Design review of a minibinder against ribosomal protein uS17

The target is small ribosomal subunit protein uS17 from Francisella tularensis subsp. tularensis.

Target sequence: MSDKIRLLEGKVSSVAMDKTVVVRAERYVKHPLYGKFVKKTTKYYVHDENNECKEGDVIKFKETRPYSKTKKWCLVDIIHREK

Starting binder sequence: GGPEYTRFDLEEMYSIAEVRRRLRIARRMLASGDVSDEDRRDYRDNLRLFRIILARKLAEAANQ

Modelled complex:
């Protein structure tokens, strides 16, 4: 299959929590009958140790050891920042 | 349901030729007039998605 660490990309929708950002990422499911992909948007809680992210940022994040039951993701990079 | 893919997964899985095929399918379906509003939204999403993937693959090919 794949040897690569799975990276996800998403847009920061909330920075209200300390050291945690809410990120909305797009996922796609192949439709069995039509050969199209159906978009799913999933919310992730991503660890941001230094509170670097701002709303509207596009970031890469990865799965990591759980910080809590719901926070298993950490920031890898900020790709794009909206002004 | 089937497996869920990220844009990165699809970018790795599909060749430039297959990405162009997916774009052609989406454009044809949007032009047909015989698609539901839900299907129309999905194909618009597919156009956006595969245009991004195509641009990235073409940039990669230019770098060899």
């Amino acid at each position: 299959m794949s040897d690569k660490i799975r990276l996800l990309e998403g847009k920061v929708s909330s920075v209200a929590m300390d050291k945690t950002v809410v990120v909305r990422a797009e996922r796609y499911v192949k439709h069995p009958l039509y050969g199209k992909f159906v978009k799913k948007t999933t919310k992730y809680y991503v660890h941001d140790e230094n509170n670097e992210c701002k709303e509207g940022d596009v970031i890469k994040f990865k799965e990591t050891r759980p910080y809590s039951k719901t926070k298993k993701w950490c920031l890898v990079d900020i790709i794009h920042r909206e002004k | 349901g089937g497996p869920e893919y990220t844009r990165f997964d699809l970018e790795e899985m599909y060749s430039i030729a297959e990405v162009r095929r997916r774009l052609r399918i989406a454009r044809r379906m949007l032009a047909s007039g015989d698609v539901s509003d839900e299907d129309r939204r999905d194909y618009r999403d597919n156009l956006r998605l595969f245009r991004i993937i195509l641009a990235r693959k073409l940039a990669e090919a230019a770098n060899q």

Every structure and every effect on binding described here is computed, not measured.

1. The first change is D42→E in the binder's third helix, where the aspartate forms a salt bridge with target K36. As a result, a little predicted affinity is lost. The glutamate keeps the bridge and also reaches target V38, so its own contacts do not explain the dip.

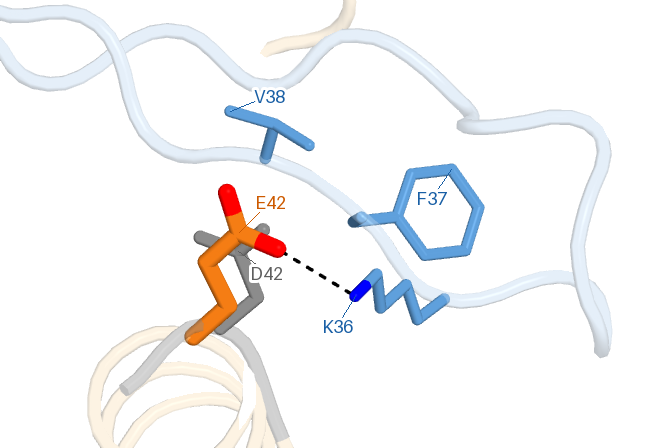
D42→E beside target K36, F37 and V38, with the old side chain gray, the new one orange and target residues blue. Each close-up shows one of several predicted models, with close polar atoms joined by dashes; the text goes by what most predictions agree on, which may be fewer bonds.

2. In E4→P/E11→V/I53→V, only E4 has steady partners, bridging to target R27 and resting against V29. Modelled binding deteriorates. The proline touches target R27 and makes a backbone hydrogen bond to target R6. Losing the salt bridge may be the cost, though the three changes are not separated.

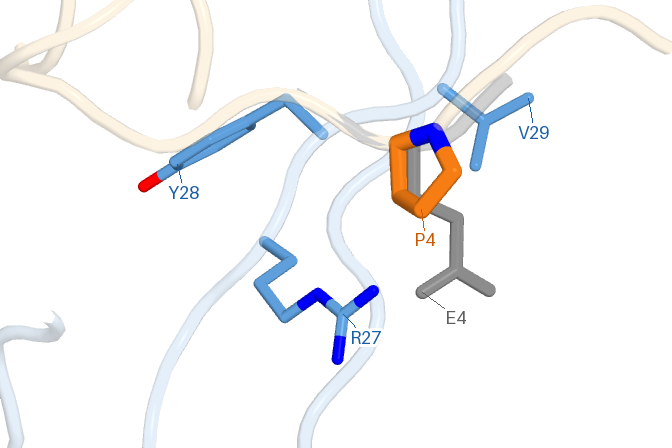
E4→P beside target R27, Y28 and V29.

3. L49→D replaces a third-helix leucine that lies against target Y28. My guess from the prediction is that it weakens binding. No reliable pose emerges, perhaps because a carboxylate is costly to bury against an aromatic ring.

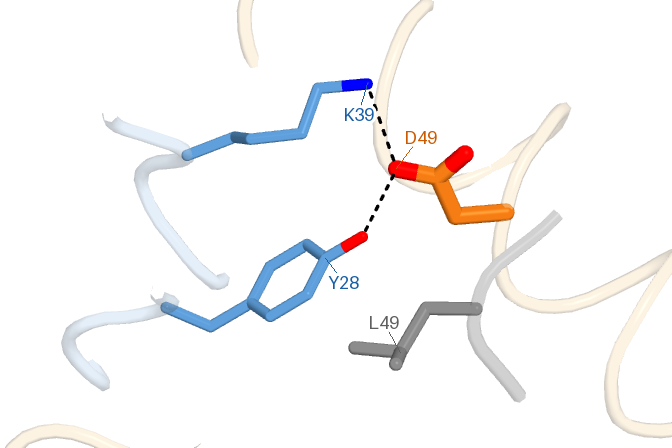
L49→D beside target Y28 and K39.

4. T6→S removes a methyl group from a binder loop residue touching target L8 and R27. In simulations, this variant is predicted to bind more favorably than the parent sequence, and it becomes the new parent. The serine only grazes target L7, L8 and R27, so any benefit may come from an easier fit of the loop.

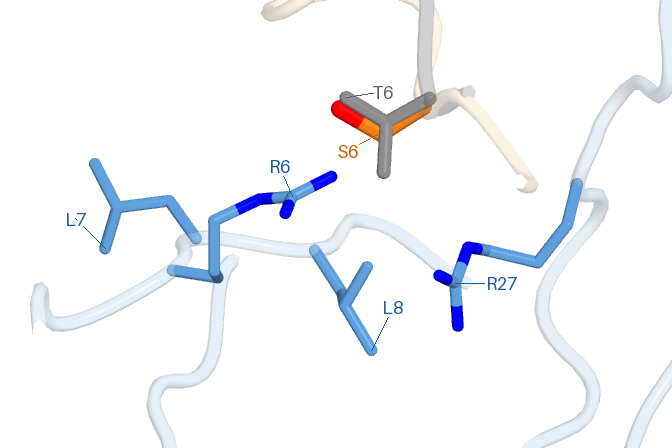
T6→S beside target R6, L7, L8 and R27.

5. D9→E lengthens a first-helix acid paired with target R6. It seems to leave predicted affinity intact and is not kept. The salt bridge persists, suggesting that either acid can reach the flexible arginine.

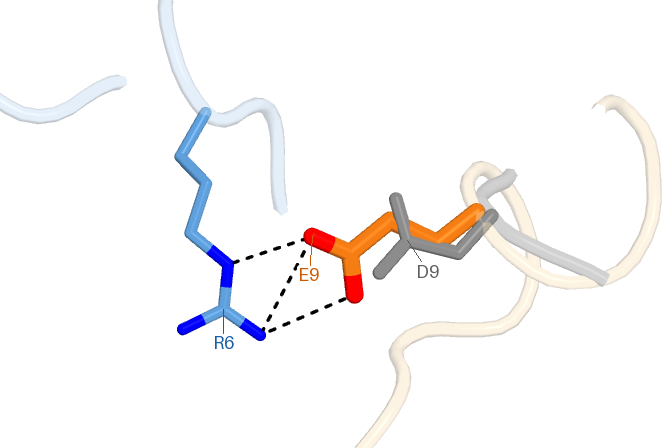
D9→E beside target R6.

6. R7→K/R22→I/N46→V alters a salt bridge to target E9 and hydrogen bonds to the backbone of target G35 and F37, respectively. It would seem that this leaves computed affinity lower. The lysine keeps the bridge, while the isoleucine and valine make only packing contacts along target Y34 to F37. The two missing hydrogen bonds may matter, as may the lost bridge from binder D42 to target K36.

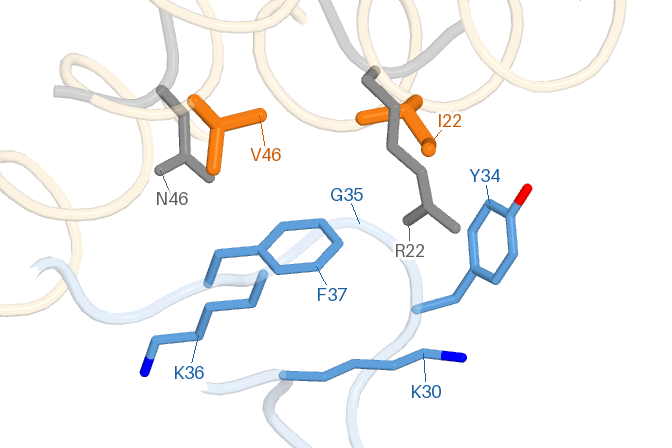
R22→I/N46→V beside target K30 and Y34 to F37.

7. D9→W puts a large aromatic in place of the acid paired with target R6. Predicted affinity is neither gained nor lost, and the parent sequence stands. The tryptophan settles against target I5, so new packing may offset the lost salt bridge.

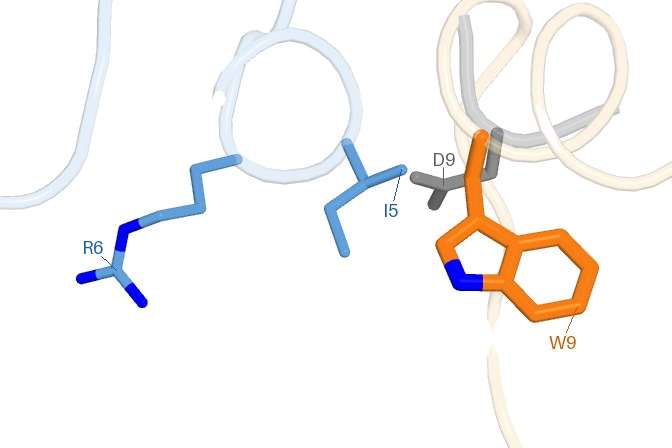
D9→W beside target I5 and R6.

8. P3→V changes a binder loop residue that only brushes target Y28 and V29. Modelled binding remains comparable, and the proline stays. The valine is just as loosely engaged, which probably explains the indifference.

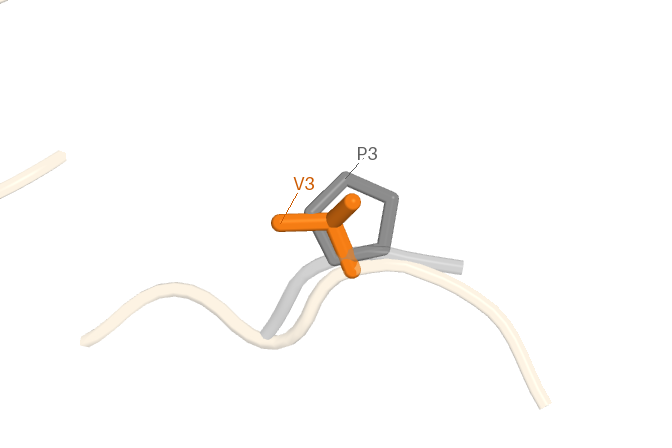
P3→V, with no target residue near enough to draw.

9. S6→T/D9→E/R22→K changes the serine near target L8, the acid paired with target R6 and the arginine bonded to target G35. I would guess from the model that binding weakens. The threonine presses on target L8 and R27, the glutamate keeps its bridge, and the lysine trades the hydrogen bond for contact with target F37. Rounds 4 and 5 make threonine a likelier cause than glutamate, though the lysine may contribute.

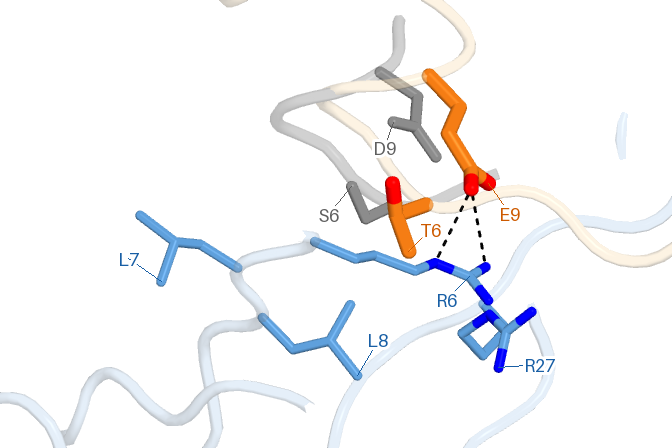
S6→T/D9→E beside target R6, L7, L8 and R27.

10. In D9→E/R22→F/L49→A, the aspartate pairs with target R6 and the leucine rests on target Y28. The second-helix arginine bonds to target G35 but sits near the like charge of target K30. The variant is predicted to bind more favorably than the parent sequence, and all three changes carry forward. Binder E9 and A49 keep their predecessors' partners, while F22 lies against target Y34, G35 and F37. Exchanging charge repulsion for aromatic packing plausibly helps, although its share is not isolated.

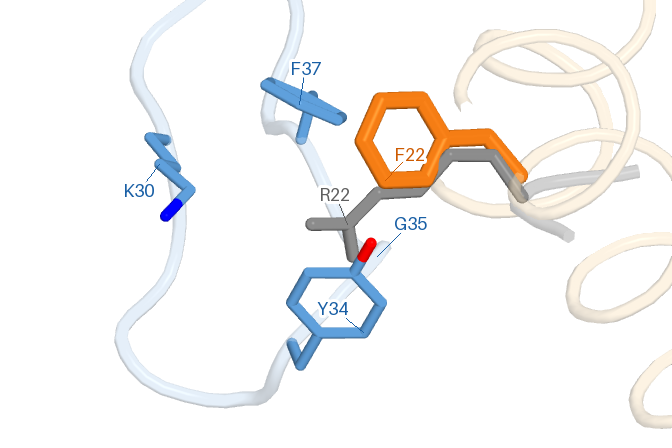
R22→F beside target K30, Y34, G35 and F37.

11. E11→T/E18→Q/D37→R replaces one acid in each binder helix, none in steady contact with the target. The set seems to enhance predicted affinity and is adopted. The new residues make no lasting contact either, so direct interactions do not explain the gain.

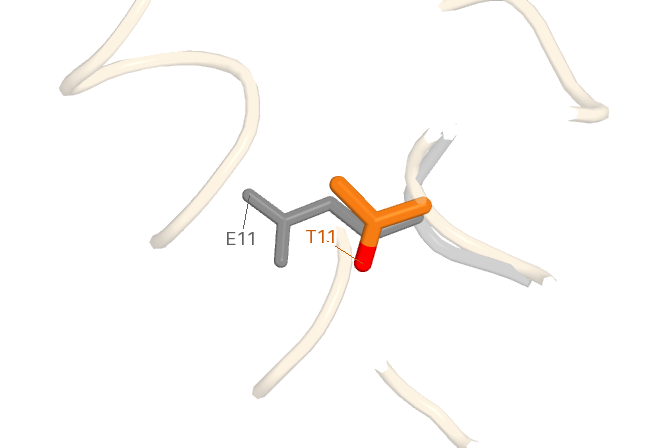
E11→T, with no target residue near enough to draw.

12. F22→L replaces the binder ring now resting on target G35 and F37. It would seem that this leaves modelled affinity lower. Leucine touches the same two residues, which suggests that a broad, flat ring fits this patch better than a branched aliphatic chain.

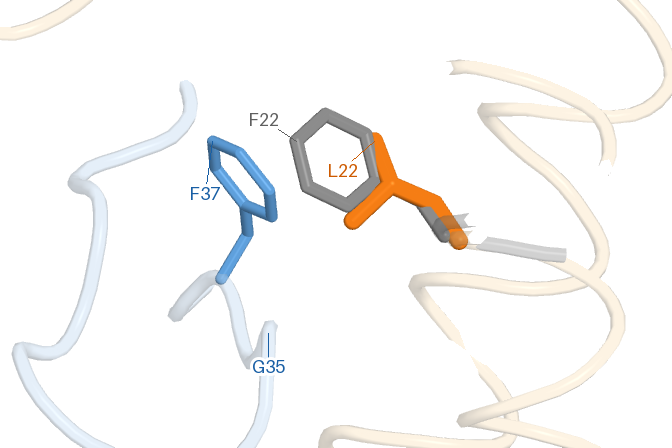
F22→L beside target G35 and F37.

13. E9→D/F22→N/A49→L alters the binder's contacts with target R6, the G35 and F37 patch, and Y28. As a result, much predicted affinity is lost. The binder takes a different pose, with D9 and N22 disengaged and L49 on target F37. Since D9 and L49 both served in earlier parents, the small polar asparagine is the leading suspect.

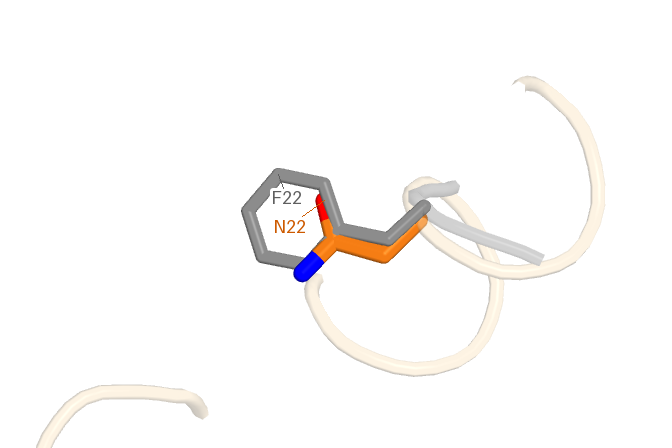
F22→N, with the old binder laid onto the new pose and no target residue near enough to draw.

14. In R7→Y/D42→N/A49→W, the arginine bridges to target E9 and E26 and hydrogen bonds to target Y28. The aspartate pairs with target K36, and the alanine touches target Y28. Computed binding deteriorates sharply. The pose is too uncertain to read, but the loss of salt bridges and crowding by tryptophan are both plausible causes.

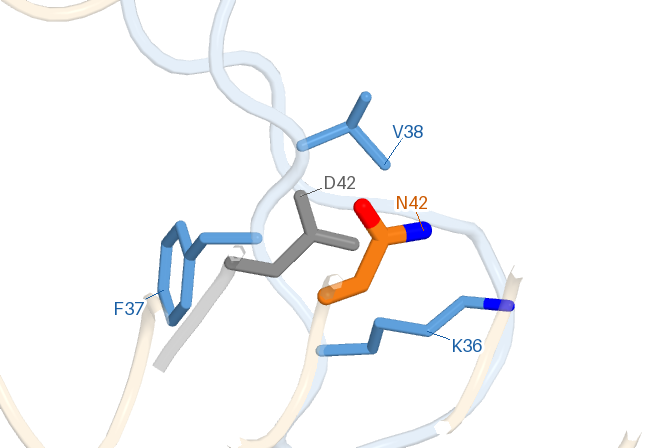
D42→N beside target K36, F37 and V38.

15. P3→E/Y14→L/D42→N changes the peripheral proline, a loop tyrosine lying on target F37 and the acid paired with target K36. My reading of the prediction is that binding weakens. Binder E3 stays peripheral, L14 loses touch with the target, and N42 only skims target K36 to V38. The lost ring contact and salt bridge probably matter most.

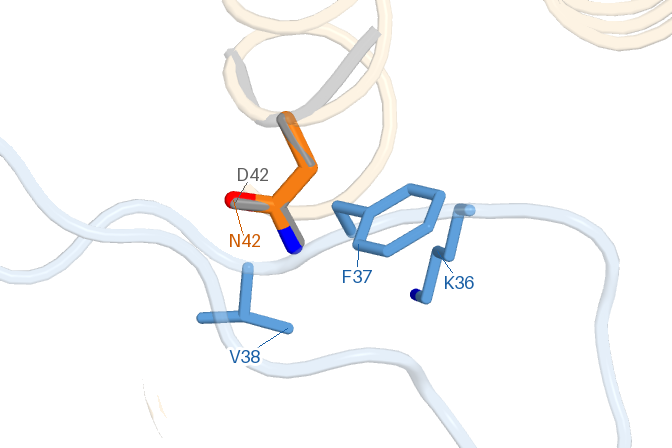
D42→N beside target K36, F37 and V38.

16. Y14→L/F22→R/D42→N replaces two rings on target F37 and the acid facing target K36. In simulations, the variant is predicted to bind far less favorably than the parent sequence. Binder L14 and N42 behave as in round 15, while R22 bonds to the backbone of target G35, close to the positive target K30. The steeper fall suggests that this bond cannot repay the lost ring and added repulsion.

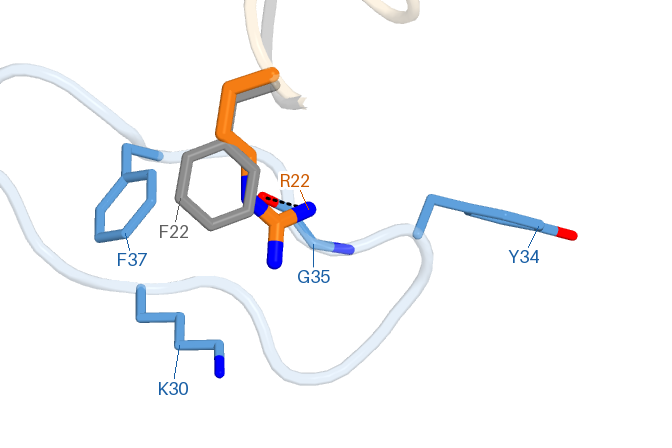
F22→R beside target K30, Y34, G35 and F37.

17. G2→L/M13→L/F22→I changes a glycine grazing target V29, a methionine without a steady partner and the ring on target G35 and F37. The set seems to diminish predicted affinity greatly. Binder L2 rests on target V29, L13 stays unengaged, and I22 keeps only target F37. Poorer coverage of that patch would agree with round 12, though the other changes may add to the loss.

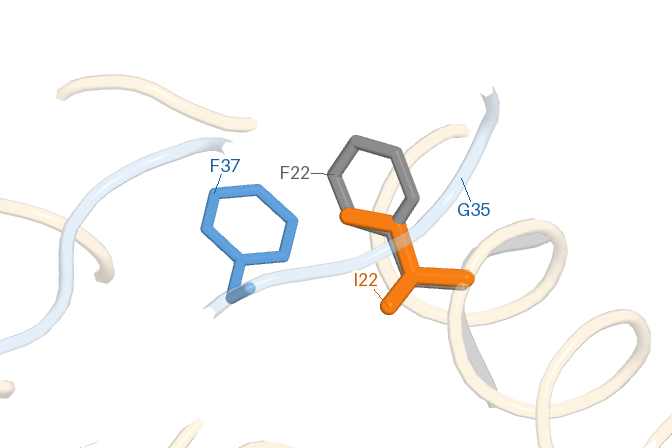
F22→I beside target G35 and F37.

18. S6→T restores the methyl group to a binder residue that now hydrogen bonds to the backbone of target L7 and touches target L8. It would seem that this leaves computed affinity much lower. The threonine lacks that bond, and binder R7 loses its hold on target E9 and its hydrogen bond to target Y28. Since both side chains carry a hydroxyl, the extra branch probably keeps the loop from seating.

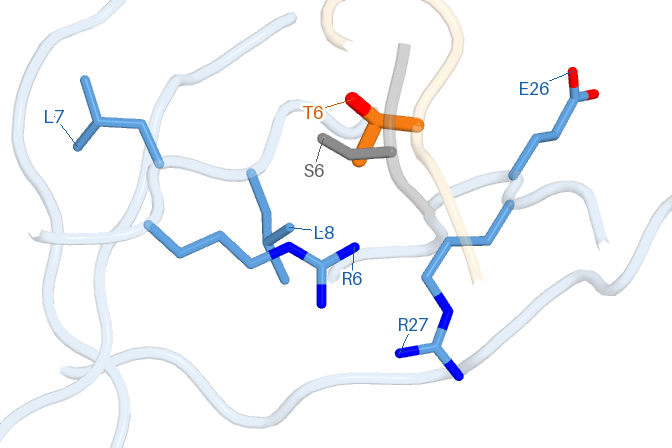
S6→T beside target R6, L7, L8, E26 and R27.

The best design is the parent sequence from round 11, carrying T6→S/D9→E/E11→T/E18→Q/R22→F/D37→R/L49→A. It is predicted to bind far better than the start, with moderate confidence in the modelled interface.

Final binder sequence: GGPEYSRFELTEMYSIAQVRRFLRIARRMLASGDVSREDRRDYRDNLRAFRIILARKLAEAANQ

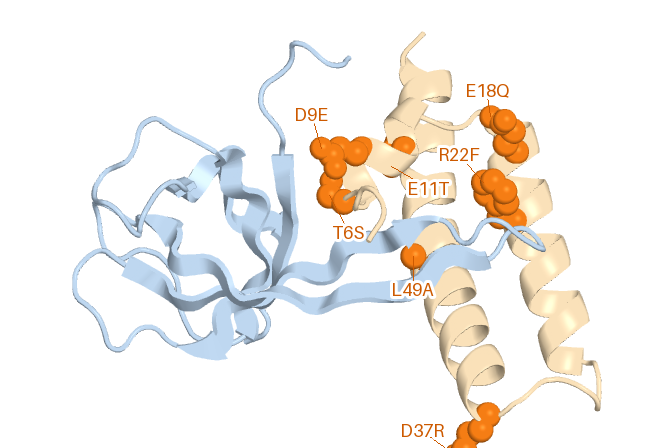
The final complex, with the target pale blue, the binder pale orange and side chains that differ from the start as orange spheres.

Along the target's strands, the predictions favor serine over threonine at binder position 6. Around it, binder E4 pairs with target R27, binder R7 with target E9 and E26, and binder E9 with target R6, although position 9 also tolerates aspartate or tryptophan. Binder Y5 bonds backbone to backbone with target Y28, and binder F8 covers target L7 to E9 and K60, but neither is varied.

Around target G35 and F37, the predictions favor aromatic packing, most clearly from phenylalanine at binder position 22, alongside Y14 and the untested F50. They also support keeping binder N46 for its hydrogen bond to the backbone of target F37, aspartate at 42 for target K36, and a modest nonpolar residue at 49 for target Y28. The evidence at binder positions 4, 7, 14 and 46 comes only from combined changes.

The binder changes to avoid, on these predictions, are threonine at 6, aliphatic, polar or positive replacements at 22, and aspartate at 49. Tryptophan at 49 and a neutral residue at 42 are also suspect, though neither is tested alone.